# Nanobody Mutants Against a SnoaL-like Domain Protein

Target, SnoaL-like domain-containing protein (Pseudomonadota): MMPNPSLDLEDRLAIQDLLFRYARAADTRDVAAFAGCFRPGRVHITGPGFEVRDAQQNIDTLASMFEWTMHKVHNHEYTVRDAQAQGYCYCVATHVKREQGRRVKIDWHIRYEDELVRADGAWRFVRRHLDVGLIETLPLD

Starting nanobody, numbered sequentially along the chain: EVQLVESGGGVVQPGGSLRLSCVASRITLSTIGSAWYRQTPGNQRDWLATIWSGGVTLYADSVKGRFTVSRDNAKNTVYLQMNSLRPEDTALYYCRDFLGDYWGQGTLVTVSS

Folding the sequences together gives this model.
């Protein structure tokens, strides 16, 4: 029996699309798209000293603290089994804000640890955990 | 080496209950997903339930409402509580961590009148 690589490829591409939608939704402050990355009504993000269960609150916090963000998603790997997946994704999340009139760039070097489910034709996060390895702050001006 | 050992199987009448245990060594179940499967002769293993690291549980339609998966982190143990058992639940039951690629001996559940 030959394996069916197009089915494996479809899951891999769909998971990658989810990772990109999360990043884009956060960077464009799109609350509905951000919430849509998670199981309906079940936003769950954890990290060093924080837990988020509300998409609107998370996006409002980003908008109030930073004038600009870019989530740069890269290296990722997921194991898919029984319409569920577990894996990791690296991201450098760049944030720009002003301190005393000067722009500052703050980069979070993140390894996301993710649990996913596929339901109703779509992959969604069950939980996304941020393991922050490095935070870098540089003046821009 | 990683080991997952199933226990708690036995013979029970229809409508009865049974609790299966899965004890892990050399991995910490609270940091990974764990799942229960069952197998009848001549068939592939069927997924039944998953408990994720954050405590979220998922169930196959065939057992939803009758089976409950849970975890005791202090004992590094995952449980499957099986209620309202039916003859078609007769099978060899296995646990597996989500990232593992091995199967143990399983524990046999027989439901017969």
């Amino acid at each position: 029996m030959m394996p069916n690589p197009s089915l494996d490829l479809e899951d891999r591409l769909a998971i990658q699309d989810l990772l990109f939608r999360y990043a884009r939704a956060a960077d464009t402050r799109d609350v509905a798209a951000f919430a849509g990355c998670f199981r309906p009504g079940r936003v769950h993000i954890t990290g060093p000293g924080f837990e988020v269960r509300d998409a609107q609150q998370n996006i409002d916090t980003l908008a109030s603290m930073f004038e600009w963000t870019m989530h740069k998603v890269h290296n990722h790997e997921y194991t898919v089994r029984d319409a569920q997946a577990q894996g990791y994704c690296y991201c450098v999340a760049t944030h720009v804000k002003r301190e005393q009139g000067r722009r500052v760039k703050i980069d979070w070097h993140i390894r996301y640890e993710d649990e996913l489910v596929r339901a109703d034709g779509a992959w969604r996060f069950v939980r996304r955990h941020l393991d922050v390895g490095l935070i870098e702050t540089l003046p821009l001006d | 080496e990683v080991q997952l050992v199933e226990s708690g199987g036995g013979v029970v009448q229809p409508g009865g209950s049974l609790r299966l245990s899965c004890v892990a060594s050399r991995i910490t179940l609270s940091t990974i997903g764990s799942a229960w499967y069952r197998q009848t002769p001549g068939n592939q293993r069927d997924w039944l339930a998953t408990i994720w690291s954050g405590g979220v549980t998922l169930y196959a339609d065939s057992v939803k409402g009758r089976f409950t998966v849970s975890r005791d982190n202090a004992k590094n143990t995952v449980y499957l509580q099986m209620n309202s058992l039916r003859p078609e639940d007769t099978a060899l039951y296995y646990c597996r961590d989500f990232l593992g690629d091995y199967w143990g001996q399983g524990t046999l559940v027989t439901v017969s009148s």

Structures and binding effects alike are computed, not measured; however plausible, they remain predictions.

## 1. G54R and F98W

Q: The parent sequence is the starting nanobody. What happens when Gly54 in CDR2 becomes Arg and Phe98 in CDR3 becomes Trp?

A: The double mutant comes out ahead in the prediction and becomes the parent sequence. The start has no reliable modelled pose, so old contacts cannot be compared. In the mutant, Arg54 forms a salt bridge with target Glu113, although target Arg127 lies nearby. Trp98 packs against target Arg81, Gln84 and Ala85, and its backbone hydrogen-bonds to Arg81. Opposite charges probably favor Arg54, but the two mutations are not separated.

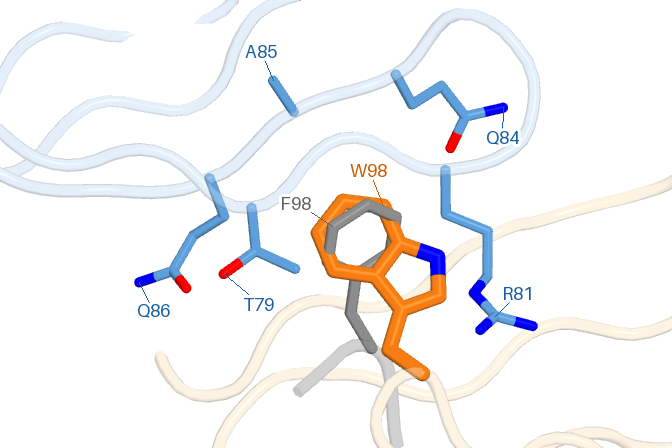
Close-up of F98W, with the old side chain gray, the new one orange and target residues blue, including Arg81, Gln84 and Ala85. Dashes in these pictures mark polar contacts in a single prediction; the text goes by what most predictions agree on, which may be fewer bonds.

## 2. T50L and W52H

Q: Both mutations fall in CDR2. How does the pair compare with the parent sequence?

A: Predicted affinity is far lower, so the parent stays. In the parent, Thr50 hydrogen-bonds to target Gln84, while Trp52 lies against Gln84, Gln86 and Glu115. The mutant has no dependable pose. One inference is that His52 is too small and polar to replace Trp's broad surface; Leu50 also cannot hydrogen-bond through its side chain. The pair leaves their shares unknown.

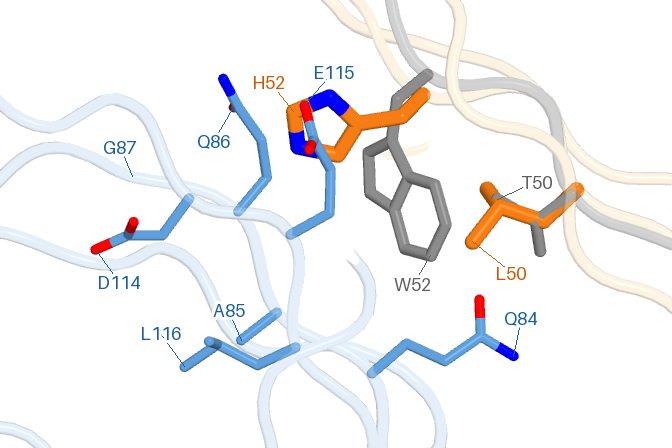
Close-up of T50L and W52H laid onto the earlier design's pose, near target Gln84, Gln86 and Glu115.

## 3. W52F

Q: Now position 52 changes alone, from Trp to Phe. What is the effect?

A: This mutation is predicted to be very helpful, and the mutant becomes the parent sequence. Phe52 keeps the packing against target Gln84, Gln86 and Glu115. Nearby, the backbones of Ile32 and Ser53 gain hydrogen bonds to Gln86, as does the Ser53 side chain. Phe is smaller than Trp but still aromatic and nonpolar, which may let the neighboring loops settle closer.

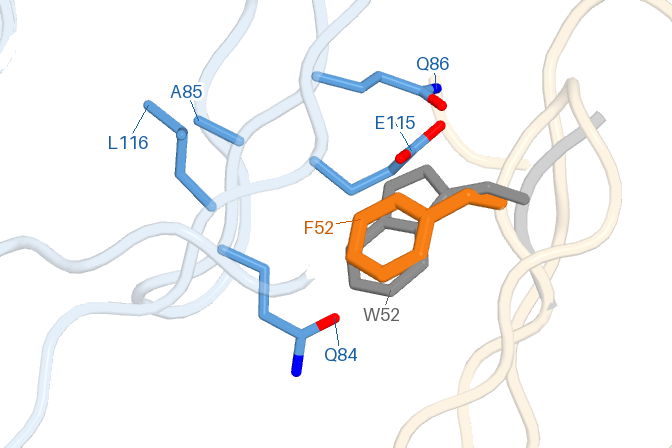
Close-up of W52F beside target Gln84, Gln86 and Glu115.

## 4. T50S and D97G

Q: Thr50 in CDR2 becomes Ser, and Asp97 in CDR3 becomes Gly. Where does this mutant land?

A: Far behind in the prediction; the parent is kept. Thr50 hydrogen-bonds to target Gln84 in the parent, whereas Asp97 has no steady target contact. The mutant's pose is unreliable. Ser retains a hydroxyl group, so the contacts do not explain so large a drop, and either mutation could be responsible.

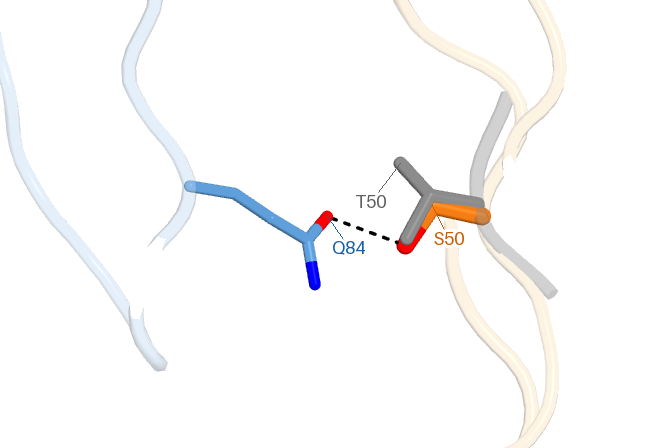
Close-up of T50S near target Gln84.

## 5. T50N and F52L

Q: What if Thr50 becomes Asn while Phe52 becomes Leu?

A: The pair is predicted to be severely harmful, and the parent remains. It replaces the Thr50 hydrogen bond to target Gln84 and the Phe52 packing on Gln84, Gln86 and Glu115, with no trustworthy pose in their place. Leu is nonpolar but lacks an aromatic ring, a plausible reason for part of the loss. Asn50 may contribute too.

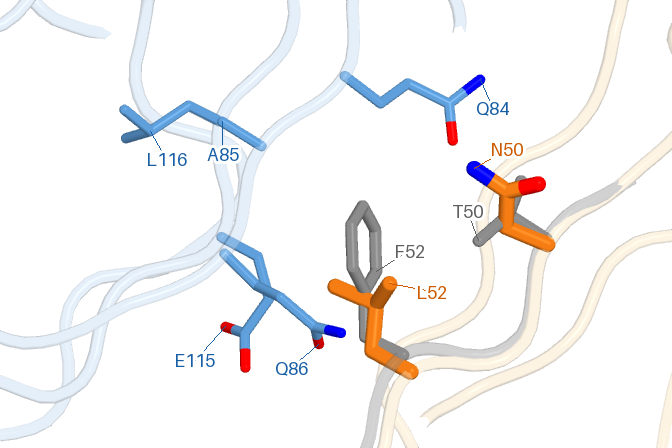
Close-up of T50N and F52L laid onto the earlier design's pose, near target Gln84, Gln86 and Glu115.

## 6. S34A and G100N

Q: Ser34 in CDR1 becomes Ala, and Gly100 in CDR3 becomes Asn. Does the parent sequence still lead?

A: No: the mutant has higher predicted affinity and becomes the parent sequence. The contacts do not explain why. Residue 34 has no steady target contact before or after, and residue 100 actually loses its backbone hydrogen bond to target Arg81. The gain belongs to the pair until something separates them.

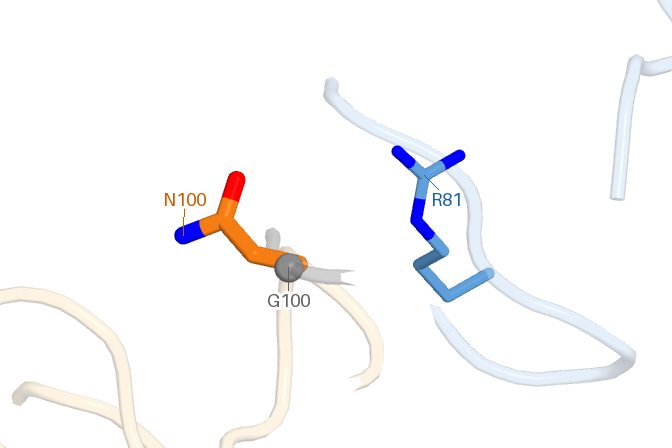
Close-up of G100N near target Arg81.

## 7. W98I

Q: How does Ile perform in place of Trp98 in CDR3?

A: It falls far behind in the prediction, so the parent stands. Trp98 packs across target Thr79, Arg81, Gln84, Ala85 and Gln86, and its side chain hydrogen-bonds to Gln84. The Ile mutant has no confident modelled pose. Ile is smaller, has no ring and cannot make that side-chain hydrogen bond, which probably accounts for the loss. Here the mutation is alone, so the effect is its own.

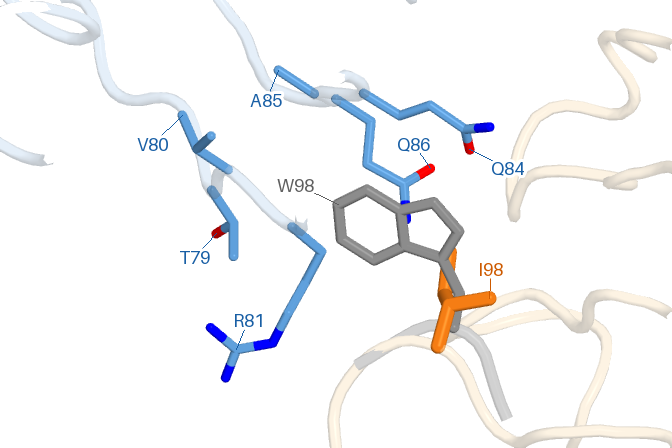
Close-up of W98I laid onto the earlier design's pose, near target Thr79, Arg81, Gln84, Ala85 and Gln86.

## 8. L99Y

Q: Next door in CDR3, Leu99 becomes Tyr. Is the larger side chain an advantage?

A: Not by this prediction: the mutant comes out behind, and the parent is retained. The backbone hydrogen bond from residue 99 to target Arg81 survives, and Tyr99 even adds packing against Thr79 and Gln86. The contacts therefore do not explain the penalty; extra contact is not always extra predicted affinity.

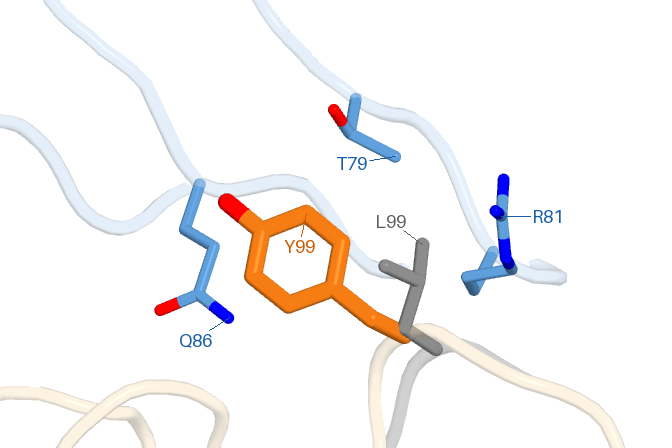
Close-up of L99Y near target Thr79, Arg81 and Gln86.

## 9. S53K

Q: What does Lys do at position 53 in CDR2?

A: It is predicted to be harmless, with affinity about level, and the parent is kept. The backbone hydrogen bond to target Gln86 persists. Ser53's side-chain hydrogen bond to Gln86 disappears, but the longer Lys packs against the same residue, perhaps making up the difference.

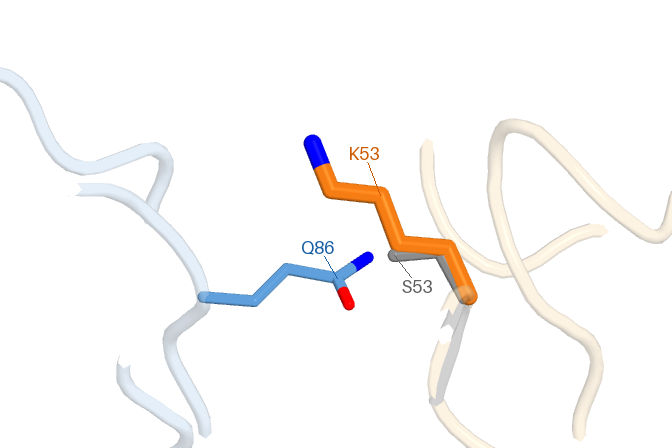
Close-up of S53K beside target Gln86.

## 10. F52E and R96E

Q: Two Glu residues enter, one replacing Phe52 in CDR2 and one replacing Arg96 in CDR3. What follows?

A: Predicted affinity is far lower, and the parent remains. Phe52 packs on target Gln84, Gln86 and Glu115; Arg96 forms a salt bridge with Asp82, despite Arg81 nearby. The mutant lacks a credible pose. Each Glu would bring negative charge toward a target acid, a likely source of repulsion, but the two effects cannot be divided.

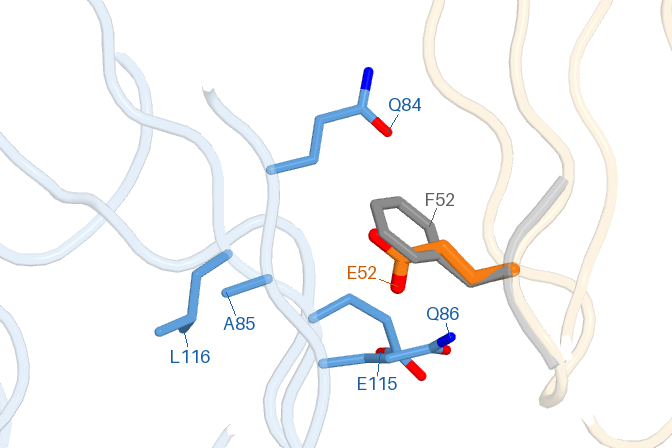
Close-up of F52E laid onto the earlier design's pose, near target Gln84, Gln86 and Glu115.

## 11. N100G and D101K

Q: Asn100 returns to Gly, and neighboring Asp101 becomes Lys. How does this CDR3 pair fare?

A: It roughly ties with the parent, which is kept. Gly100 regains a backbone hydrogen bond to target Arg81; residue 101 has no steady contact either way. Elsewhere, Tyr37 packs on Asp82, Asp97's backbone bonds to Arg81 and Trp98 hydrogen-bonds to Thr79. Against that, Thr50 loses packing on Gln84, Leu58 loses packing on Arg39 and Arg96 loses its Asp82 salt bridge. These changes may offset one another.

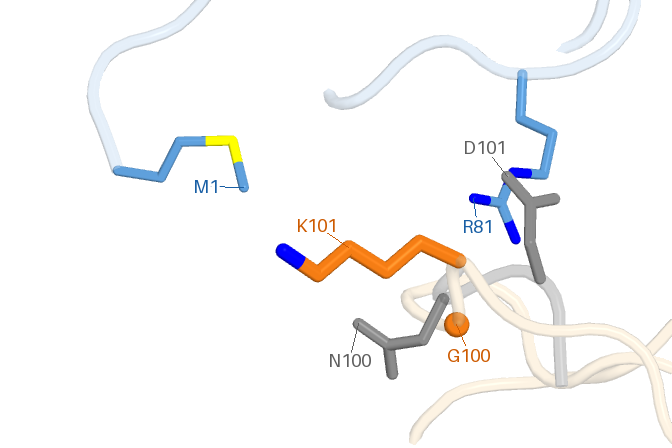
Close-up of N100G and D101K, with target Met1 and Arg81 drawn.

## 12. S53K and L99Y

Q: Two mutations already seen singly are now combined. What is the result?

A: The mutant comes out behind in the prediction, leaving the parent in place. Lys53 keeps its backbone hydrogen bond and packing on target Gln86; Tyr99 keeps its backbone hydrogen bond to Arg81 and packs on Thr79. Since S53K alone is about neutral and L99Y alone is harmful, Tyr99 probably carries the penalty.

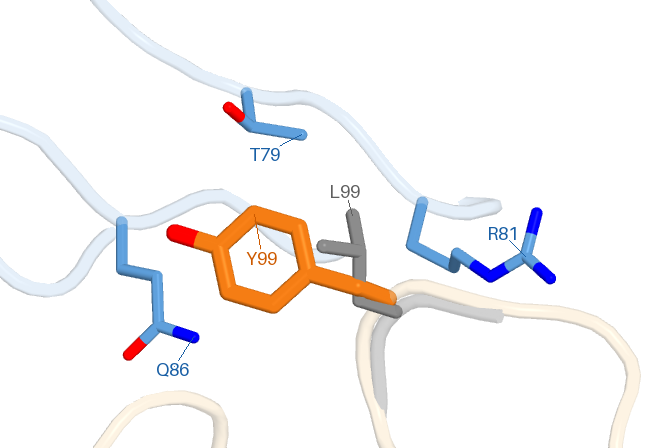
Close-up of L99Y near target Thr79, Arg81 and Gln86.

## 13. S30G

Q: Does trimming Ser30 in CDR1 to Gly matter?

A: Hardly: it is predicted to be harmless, and the parent stays. Neither Ser30 nor Gly30 has a steady target contact, which fits the absence of a clear effect.

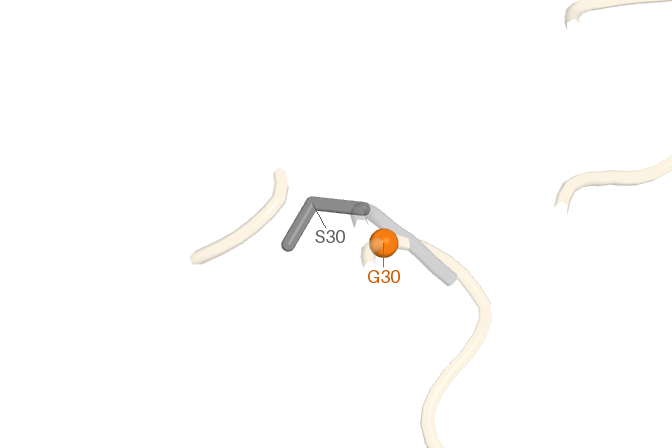
Close-up of S30G, where no target residue is close enough to be drawn.

## 14. R54H and R96Q

Q: Arg54 in CDR2 becomes His, and Arg96 in CDR3 becomes Gln. Can these replacements hold up?

A: They are predicted to be strongly harmful together, so the parent is unchanged. Arg54 loses its packing and salt bridge with target Glu113, leaving His54 only slight contacts; Arg96 loses its salt bridge with Asp82. New contacts from Trp98 to Arg81 and Leu99 to Thr79 do not rescue the mutant. Weaker positive charge is a reasonable explanation, though the shares are unresolved.

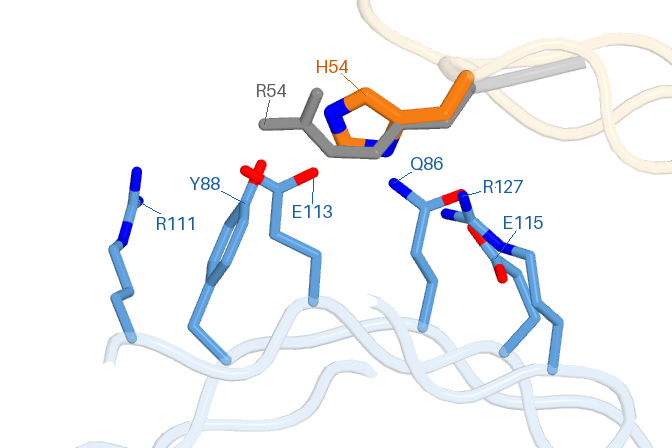
Close-up of R54H near target Glu113, Glu115 and Arg127.

## 15. R54D and W98I

Q: What happens when Arg54 becomes Asp and Trp98 becomes Ile?

A: The mutant lands far behind in the prediction, and the parent stays. Arg54's salt bridge with target Glu113 and Trp98's broad packing are both replaced, with no reliable pose to show what follows. W98I alone is already severely harmful. Asp54 may add repulsion near Glu113, but its own effect is hidden.

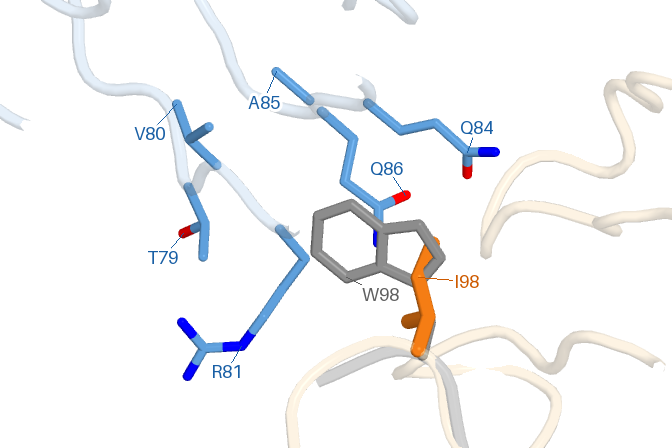
Close-up of W98I laid onto the earlier design's pose, near target Arg81, Gln84 and Gln86.

## What this target wants from a binder

The overall best is the S34A and G100N mutant from trial 6, which also carries G54R, F98W and W52F. It is predicted to be far ahead of the start.

Final nanobody: EVQLVESGGGVVQPGGSLRLSCVASRITLSTIGAAWYRQTPGNQRDWLATIFSRGVTLYADSVKGRFTVSRDNAKNTVYLQMNSLRPEDTALYYCRDWLNDYWGQGTLVTVSS

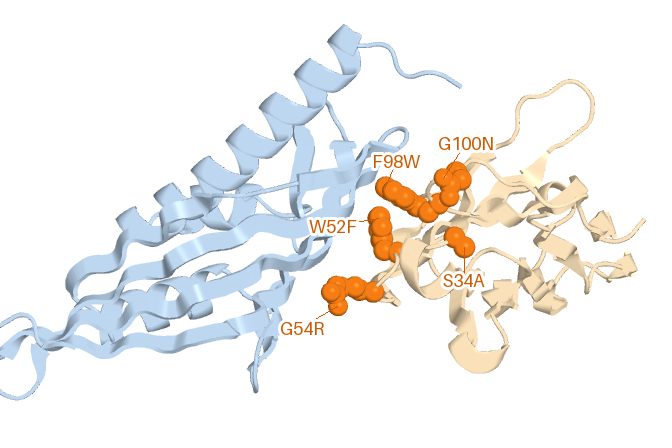
The whole final complex, with the target pale blue, the binder pale orange and the side chains that differ from the start shown as orange spheres.

The predictions favor an aromatic center. At position 52, Phe beats Trp in a direct comparison, while His, Leu and Glu fail in pairs. At 98, Trp is strongly preferred to Ile; its advantage over Phe is not isolated. Together these rings cover target Gln84 and Gln86.

Around them, charge should complement the target. Arg54 faces Glu113 and Arg96 faces Asp82, so avoiding acids there is sensible, though every test at either position involved a second mutation. The Arg96 salt bridge may be dispensable, since trial 11 loses it without a clear penalty.

Keep Thr50, which contacts Gln84, with some doubt: its replacements all fail, but never alone. Keep Leu99 rather than Tyr. Position 53 tolerates Ser or Lys, and position 30 tolerates Ser or Gly. The benefit of Ala34 with Asn100 remains unexplained, so it is a result to retain, not a rule to generalize.